# A nanobody against a BON domain-containing protein

The target is a BON domain-containing protein from Streptosporangiaceae.

Target sequence: MSHEAPHHVEDHVASHHDAPHYVAARVQRALAEDERTYELGIRVDIRGDQLFLRGQVEGAERRAQVAAVAAENAPWLTVRNEVTVVEVREPGEEETL

Starting nanobody: EVQVVESGGGLVQPGGSLRLSCAASGFTISSSIDSIGWYRQAPGNQHERVAIILLTGIKWYPDSVKGRFTISRDNAKNTGYLQMNSLKSEDTAVYYCATDELYSPEPDRAYWGQGTQVTVSS

Modelled complex:
């Protein structure tokens, strides 16, 4: 039934049939675009049925939302949340060296 | 501490139906369970995820059961359900419920029940 031509725009929801590197890229993009996270520095690695999240975020709530976004985008995978928390800083606050 | 108890297993004929329940209790710090998943293991095989439902209502099933199994949850009761229809002999296994605290700051805590036997045989 499907006869769609290739797209240069993301129009596929990731599925358990997709290659792991494609799924990881889709999760990484979701983390950057979701208003709960807006994270560009989270690395996503898939090994077997597990999805590893690595990197640093500001605040424990942000760390939890990163895992939530990943789980929502790849629910067939077990999320392993290895993201660490750094102290939240305001822009322009204390920039001493 | 969280405890998880499965119920509803049994013996059915091919084409029959069963409804499994997964009751979580002892969850006193968080107001809800992040996810509820169903897994099965037959002798000689590795366990297989057959359904998961997230707190947001997002669901997933492998192709082997899609269209036959339906997962649902009642968040007020911290209870998940697996409706299994059109059962086949290959569905024979011990079924386990697992809950997962994906949203909490604690990493990767899963709580598993003791399992309930499902046997599909004529």
């Amino acid at each position: 039934m499907s006869h769609e031509a290739p797209h240069h725009v993301e129009d596929h929801v990731a599925s358990h049939h997709d290659a792991p590197h494609y799924v990881a890229a889709r999760v990484q993009r979701a983390l950057a675009e979701d208003e709960r996270t807006y994270e560009l520095g989270i690395r996503v690695d898939i090994r077997g049925d597990q999805l590893f999240l690595r990197g640093q975020v500001e605040g424990a709530e942000r760390r939890a939302q990163v895992a939530a976004v990943a789980a929502e985008n790849a629910p067939w995978l077990t999320v392993r949340n290895e993201v660490t928390v750094v102290e939240v800083r305001e822009p322009g606050e204390e920039e001493t060296l | 501490e969280v405890q998880v108890v499965e119920s509803g297993g049994g013996l059915v004929q091919p084409g029959g139906s069963l409804r499994l329940s997964c009751a979580a209790s002892g969850f006193t710090i968080s107001s809800s369970i992040d996810s509820i998943g169903w897994y099965r293991q037959a002798p000689g095989n590795q366990h297989e995820r057959v359904a998961i439902i997230l707190l947001t209502g997002i669901k997933w099933y492998p192709d082997s059961v899609k269209g036959r199994f339906t997962i649902s949850r009642d968040n007020a009761k911290n209870t998940g359900y697996l409706q299994m229809n059109s059962l086949k002999s290959e569905d024979t296994a011990v079924y386990y419920c697992a809950t997962d605290e994906l949203y909490s700051p604690e990493p990767d805590r899963a709580y598993w029940g003791q399992g309930t036997q499902v046997t599909v045989s004529s």

The starting design sets its second binding loop, CDR2, against a target helix and the loop that follows. With each chain numbered sequentially, binder Leu54 lies against target Ala71 and Glu72, Ile58 against Glu72, and Ile52 against Pro75. Binder Trp60 meets target His16, Pro75 and Trp76, and binder Asp63 hydrogen-bonds to His17.

From the nanobody's framework, Arg49 hydrogen-bonds to target Thr78 and the backbone of Pro75, Trp76 and Leu77. In CDR3, Pro105 makes a backbone hydrogen bond with target Arg63, and Asp108 forms a salt bridge with target Arg80. All structures and outcomes here are computed, not measured in a laboratory.

Round 1. With tryptophan 60 changed to aspartate, the binder is predicted to bind far less avidly. The tryptophan rests against target His16, Pro75 and Trp76 and hydrogen-bonds to the histidine. A short, charged side chain probably cannot cover these rings, and the variant has no reliable placement.

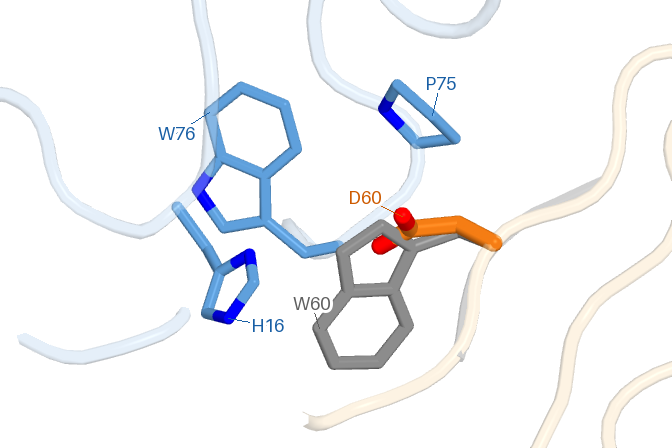
Tryptophan 60 to aspartate, overlaid on the earlier pose, with the old side chain gray, the new one orange, and target His16, Pro75 and Trp76 blue. Here and below, any dashes link polar atoms that lie close in one sampled model; the text counts only contacts that most of the models share.

Round 2. When isoleucine 52 goes to aspartate and tyrosine 61 to methionine, predicted binding declines steeply. No dependable complex emerges. Ile52 sits against target Pro75, whereas Tyr61 only grazes His16, so a charge beside the nonpolar proline is a plausible cause, though the changes are not separated.

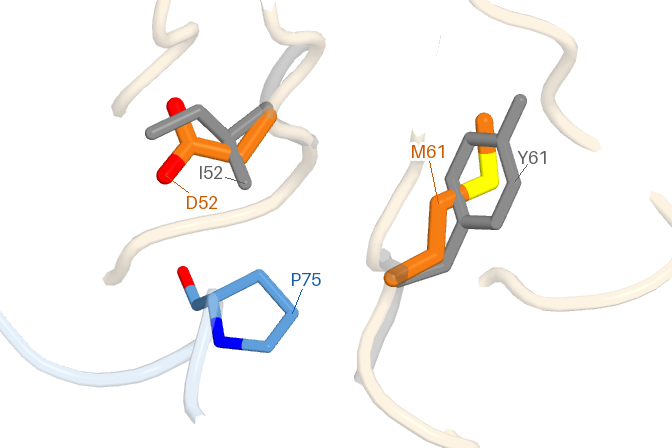
Isoleucine 52 to aspartate and tyrosine 61 to methionine, overlaid on the earlier pose with target Pro75.

Round 3. Modelled binding, given leucine 102 to serine and tyrosine 103 to serine, drops sharply. Both original side chains brush target Ala64, and the leucine also reaches Ala67, Ala71 and Val79. The variant's position is uncertain, perhaps because two small polar residues leave too little nonpolar surface facing the helix.

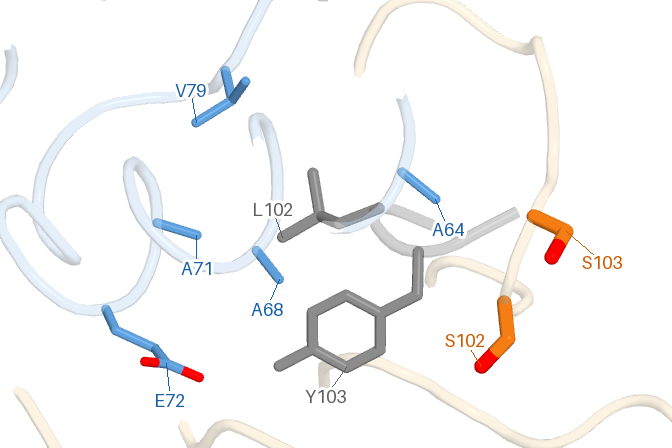
Leucine 102 and tyrosine 103 to serine, overlaid on the earlier pose with target Ala64, Ala68, Ala71, Glu72 and Val79.

Round 4. If threonine 56 to serine and tyrosine 103 to serine are tested together, the variant is expected to come out ahead of the start. Ser56 settles against target Glu72, which threonine only skims, while position 103 keeps its faint contact with Ala64. Neither change can be credited alone, but tolerance of Ser103 suggests that losing Leu102 drives the result of round 3. Both changes carry forward into the best design so far.

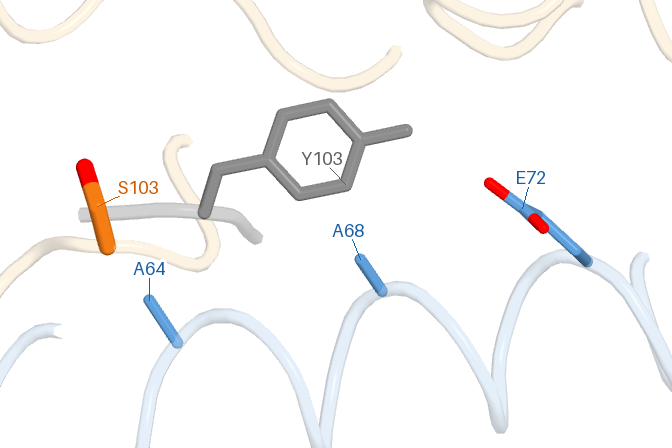
Tyrosine 103 to serine, with target Ala64, Ala68 and Glu72.

Round 5. Changing proline 107 to glutamate is predicted to leave the binder much less able to bind. The proline hardly meets target Asn81, so contacts do not explain why the variant lacks a settled pose. Its rigid ring may help shape CDR3.

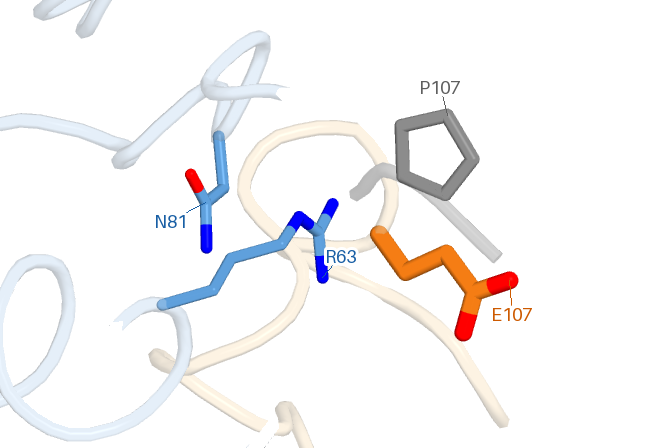
Proline 107 to glutamate, overlaid on the earlier pose with target Arg63 and Asn81.

Round 6. With tryptophan 60 changed to tyrosine, the binder is expected to bind far less avidly. It cannot be placed with confidence. An aromatic ring alone seems insufficient: spanning target His16, Pro75 and Trp76 while keeping the hydrogen bond may require the larger indole.

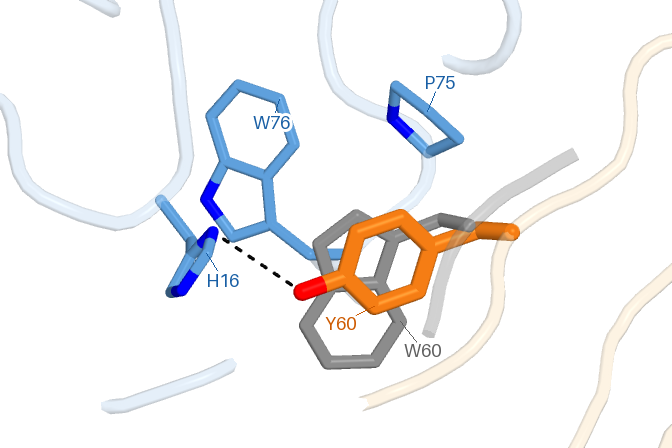
Tryptophan 60 to tyrosine, with target His16, Pro75 and Trp76.

Round 7. When isoleucine 58 goes to aspartate and aspartate 108 to tyrosine, computed binding declines severely. The first change puts an acid where isoleucine meets target Glu72 and Pro75, inviting repulsion from the glutamate. The second removes the charge that pairs with target Arg80. Either could account for the absence of a reliable pose.

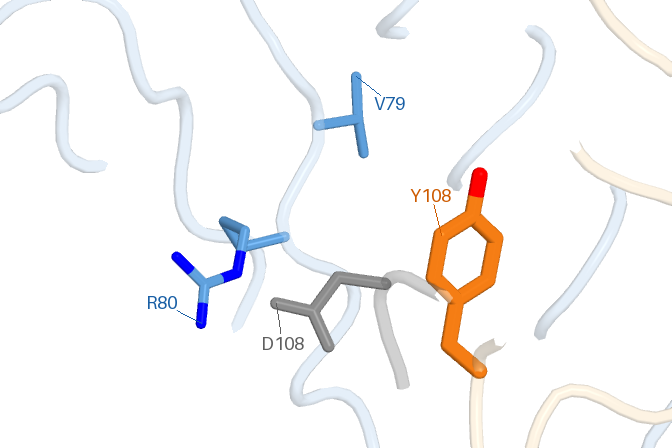
Aspartate 108 to tyrosine, overlaid on the earlier pose with target Val79 and Arg80.

Round 8. Predicted binding, given leucine 102 to tryptophan, drops a long way. In the best design so far, the leucine nestles against target Ala67, while the variant finds no convincing fit. An indole is probably too bulky this close to the helix.

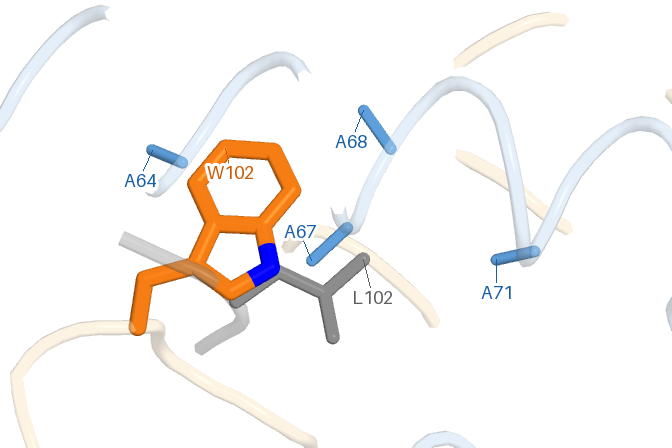
Leucine 102 to tryptophan, overlaid on the earlier pose with target Ala64, Ala67, Ala68 and Ala71.

Round 9. If leucine 54 to isoleucine and serine 103 to threonine are tested, the pair is expected to fall far behind the best design so far. Thr103 sits more firmly against target Ala64, but Ile54 loses Ala71 and keeps only Glu72. Branching nearer the backbone may spoil the fit at 54, although that change is not isolated.

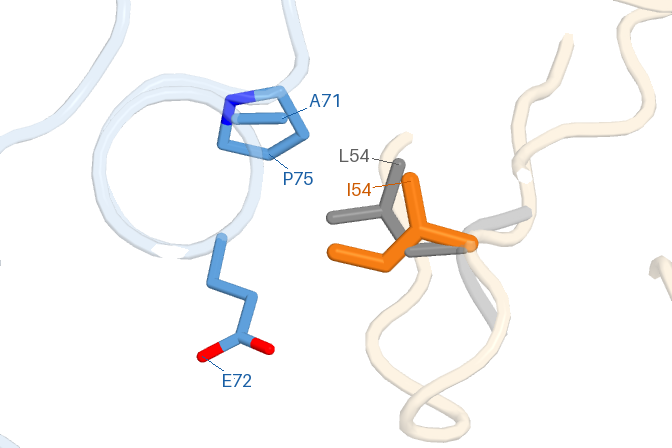
Leucine 54 to isoleucine, with target Ala71, Glu72 and Pro75.

Round 10. Changing isoleucine 58 to threonine and serine 103 to threonine is predicted to leave the binder less able to bind. Thr103 gains packing with target Ala64 and a backbone hydrogen bond with Arg63, but the smaller, more polar Thr58 only skims Glu72 and Pro75. That loss may outweigh the gains, though Thr103 could carry its own cost.

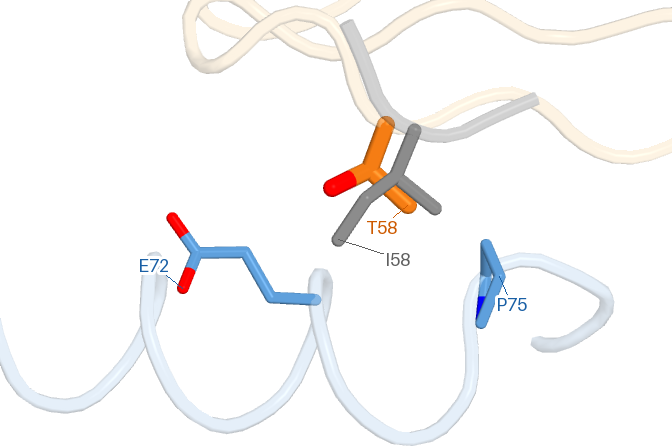
Isoleucine 58 to threonine, with target Glu72 and Pro75.

Round 11. With leucine 54 changed to tyrosine, the binder is modelled as binding less avidly. The ring keeps target Ala71 but trades Glu72 for Pro75, and the nanobody shifts, probably to make room. Binder Arg49 loses its hydrogen bond to the Trp76 backbone, and Ile52 and Trp60 lose their packing with target Pro75 and His16, respectively.

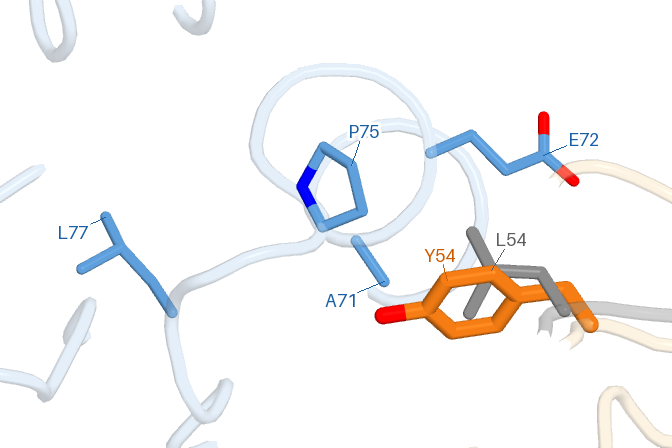
Leucine 54 to tyrosine, with target Ala71, Glu72, Pro75 and Leu77.

Round 12. When aspartate 34 goes to phenylalanine, predicted binding improves. The aspartate, in CDR1, has no stable partner on the target, whereas the ring lies against target Ala68 and Ala71 as the pose adjusts. These alanines, a helical turn apart, likely offer a low, nonpolar surface that suits a flat ring. Phe34 joins the best design so far.

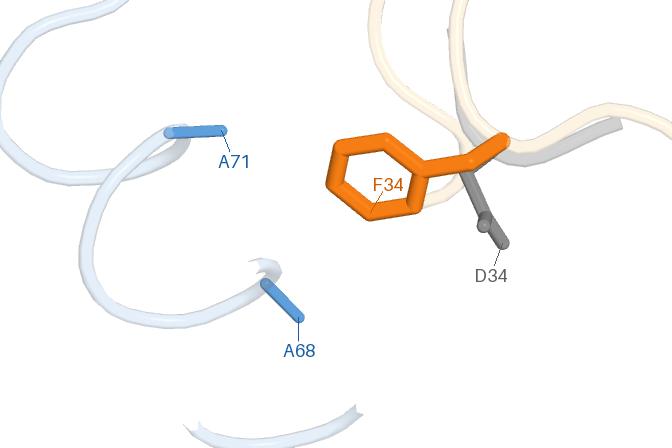
Aspartate 34 to phenylalanine, with target Ala68 and Ala71.

Round 13. Computed binding, given tyrosine 61 to asparagine and proline 105 to glutamate, stays about level. Position 61 gives up a faint contact with target His16, and position 105 exchanges a light touch on Arg63 for one on Ala60. Both appear peripheral in this design, and neither change is kept.

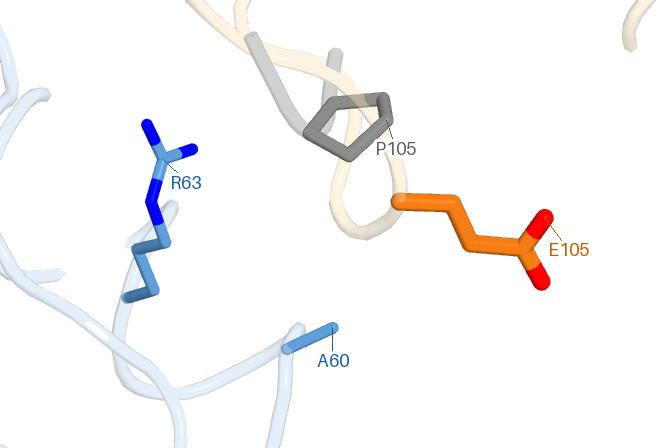
Proline 105 to glutamate, with target Ala60 and Arg63.

Round 14. If isoleucine 58 to phenylalanine is tested, it is expected to come out far behind the best design so far. The ring still meets target Glu72 and Pro75, but binder Ile52 parts from Pro75, and Trp60 loses both its packing and its hydrogen bond with His16. The added bulk seems to displace its neighbors.

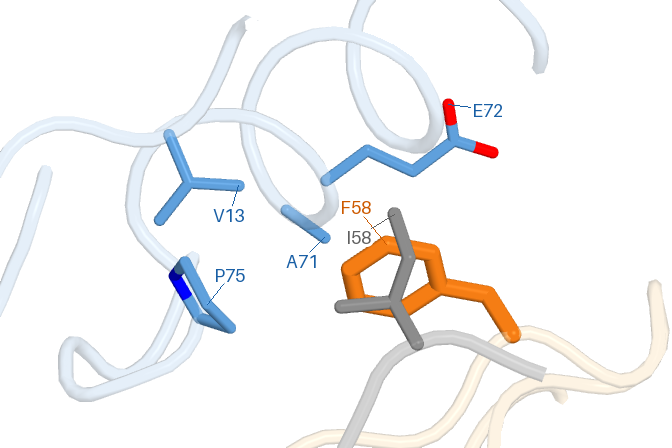
Isoleucine 58 to phenylalanine, with target Val13, Ala71, Glu72 and Pro75.

Round 15. Changing leucine 54 to tryptophan is predicted to leave the binder far less able to bind. The indole adds target Pro75 to the leucine's contacts, and binder Ser56 gains a hydrogen bond to Glu72. Yet the nanobody moves, separating its Phe34 from Ala71 and its Ile52 from Pro75, and breaking the bond from its Arg49 to the Leu77 backbone. As with tyrosine, a large ring here apparently disturbs the wider fit.

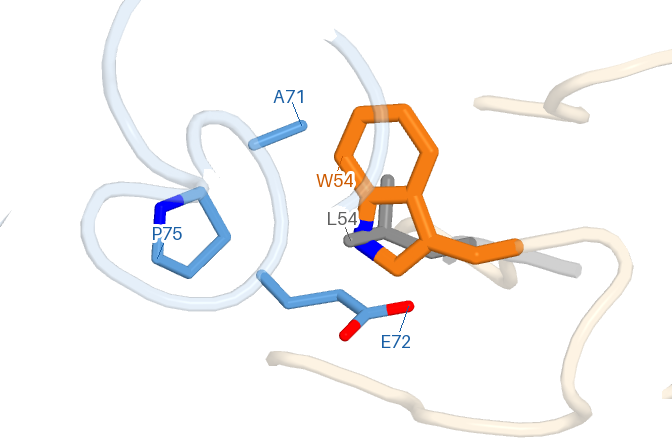
Leucine 54 to tryptophan, with target Ala71, Glu72 and Pro75.

Round 16. When serine 56 goes to histidine and aspartate 108 to glutamate, modelled binding declines. Position 56 only grazes target Glu72 either way, while Glu108 loses the salt bridge with Arg80 despite keeping its charge. The longer acid may be poorly aligned, though the histidine could also contribute.

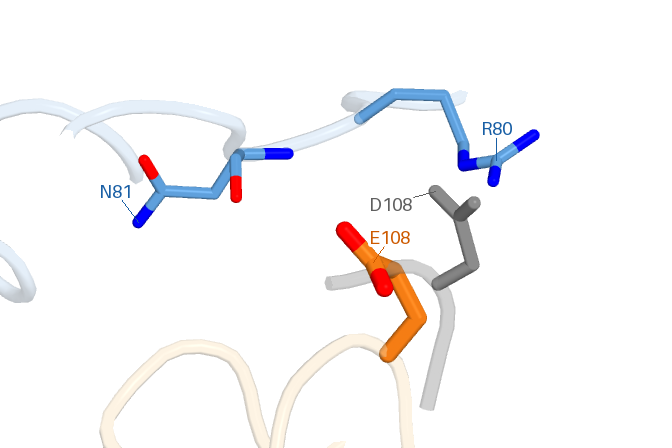
Aspartate 108 to glutamate, with target Arg80 and Asn81.

Round 17. Predicted binding, given isoleucine 52 to phenylalanine and tryptophan 60 to tyrosine, drops steeply. Both original residues lie against target Pro75, and no trustworthy arrangement remains. Tyr60 alone has a similar effect in round 6, so little can be concluded about Phe52.

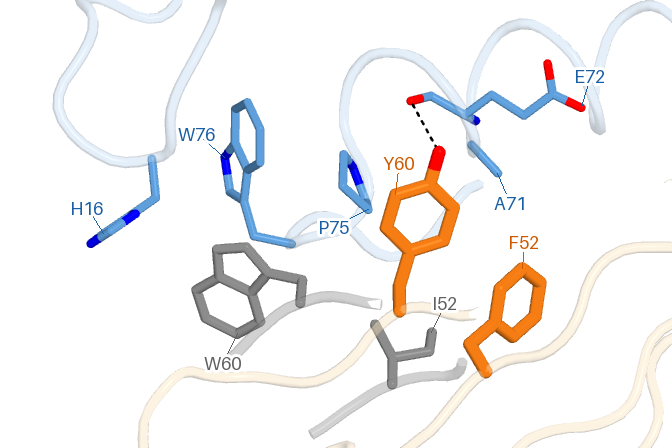
Isoleucine 52 to phenylalanine and tryptophan 60 to tyrosine, with target His16, Ala71, Glu72, Pro75 and Trp76.

The best design overall comes from round 12 and combines aspartate 34 to phenylalanine, threonine 56 to serine and tyrosine 103 to serine. It is predicted to bind far better than the start, with moderate confidence in the modelled interface.

Final nanobody: EVQVVESGGGLVQPGGSLRLSCAASGFTISSSIFSIGWYRQAPGNQHERVAIILLSGIKWYPDSVKGRFTISRDNAKNTGYLQMNSLKSEDTAVYYCATDELSSPEPDRAYWGQGTQVTVSS

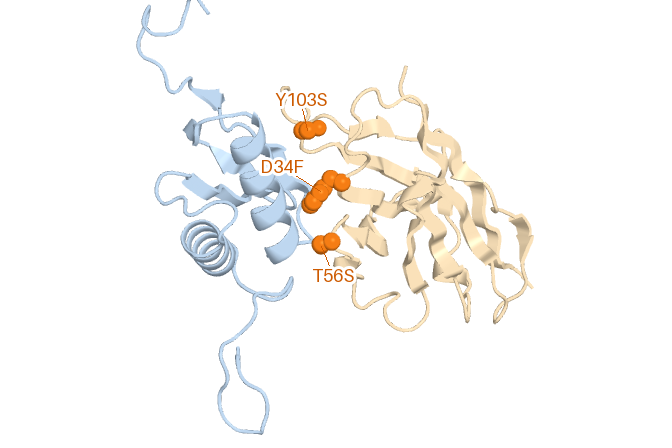
The final complex, with the target pale blue, the binder pale orange, and the changed side chains Phe34, Ser56 and Ser103 as orange spheres.

The predictions favor a binder that covers the target from Ala67 to Pro75 with closely fitted nonpolar side chains: phenylalanine at 34, leucine at 54 and 102, and isoleucine at 52 and 58. Tryptophan at 60 bridges target His16 and the Pro75 loop. Around this patch, the favored design pairs Asp108 with target Arg80 and retains Pro107 and the serines at 56 and 103. Binder Arg49 and Asp63 supply hydrogen bonds, though neither is varied.

The predictions disfavor large rings at 54, 58 and 102, aspartate or tyrosine at 60, and glutamate at 107. Less certainly, because the changes come in pairs, they also disfavor small polar or acidic residues at 52, 58 and 102, isoleucine at 54, and replacement of Asp108. Added bulk appears useful where it reaches uncovered nonpolar surface, and costly where a side chain already fits.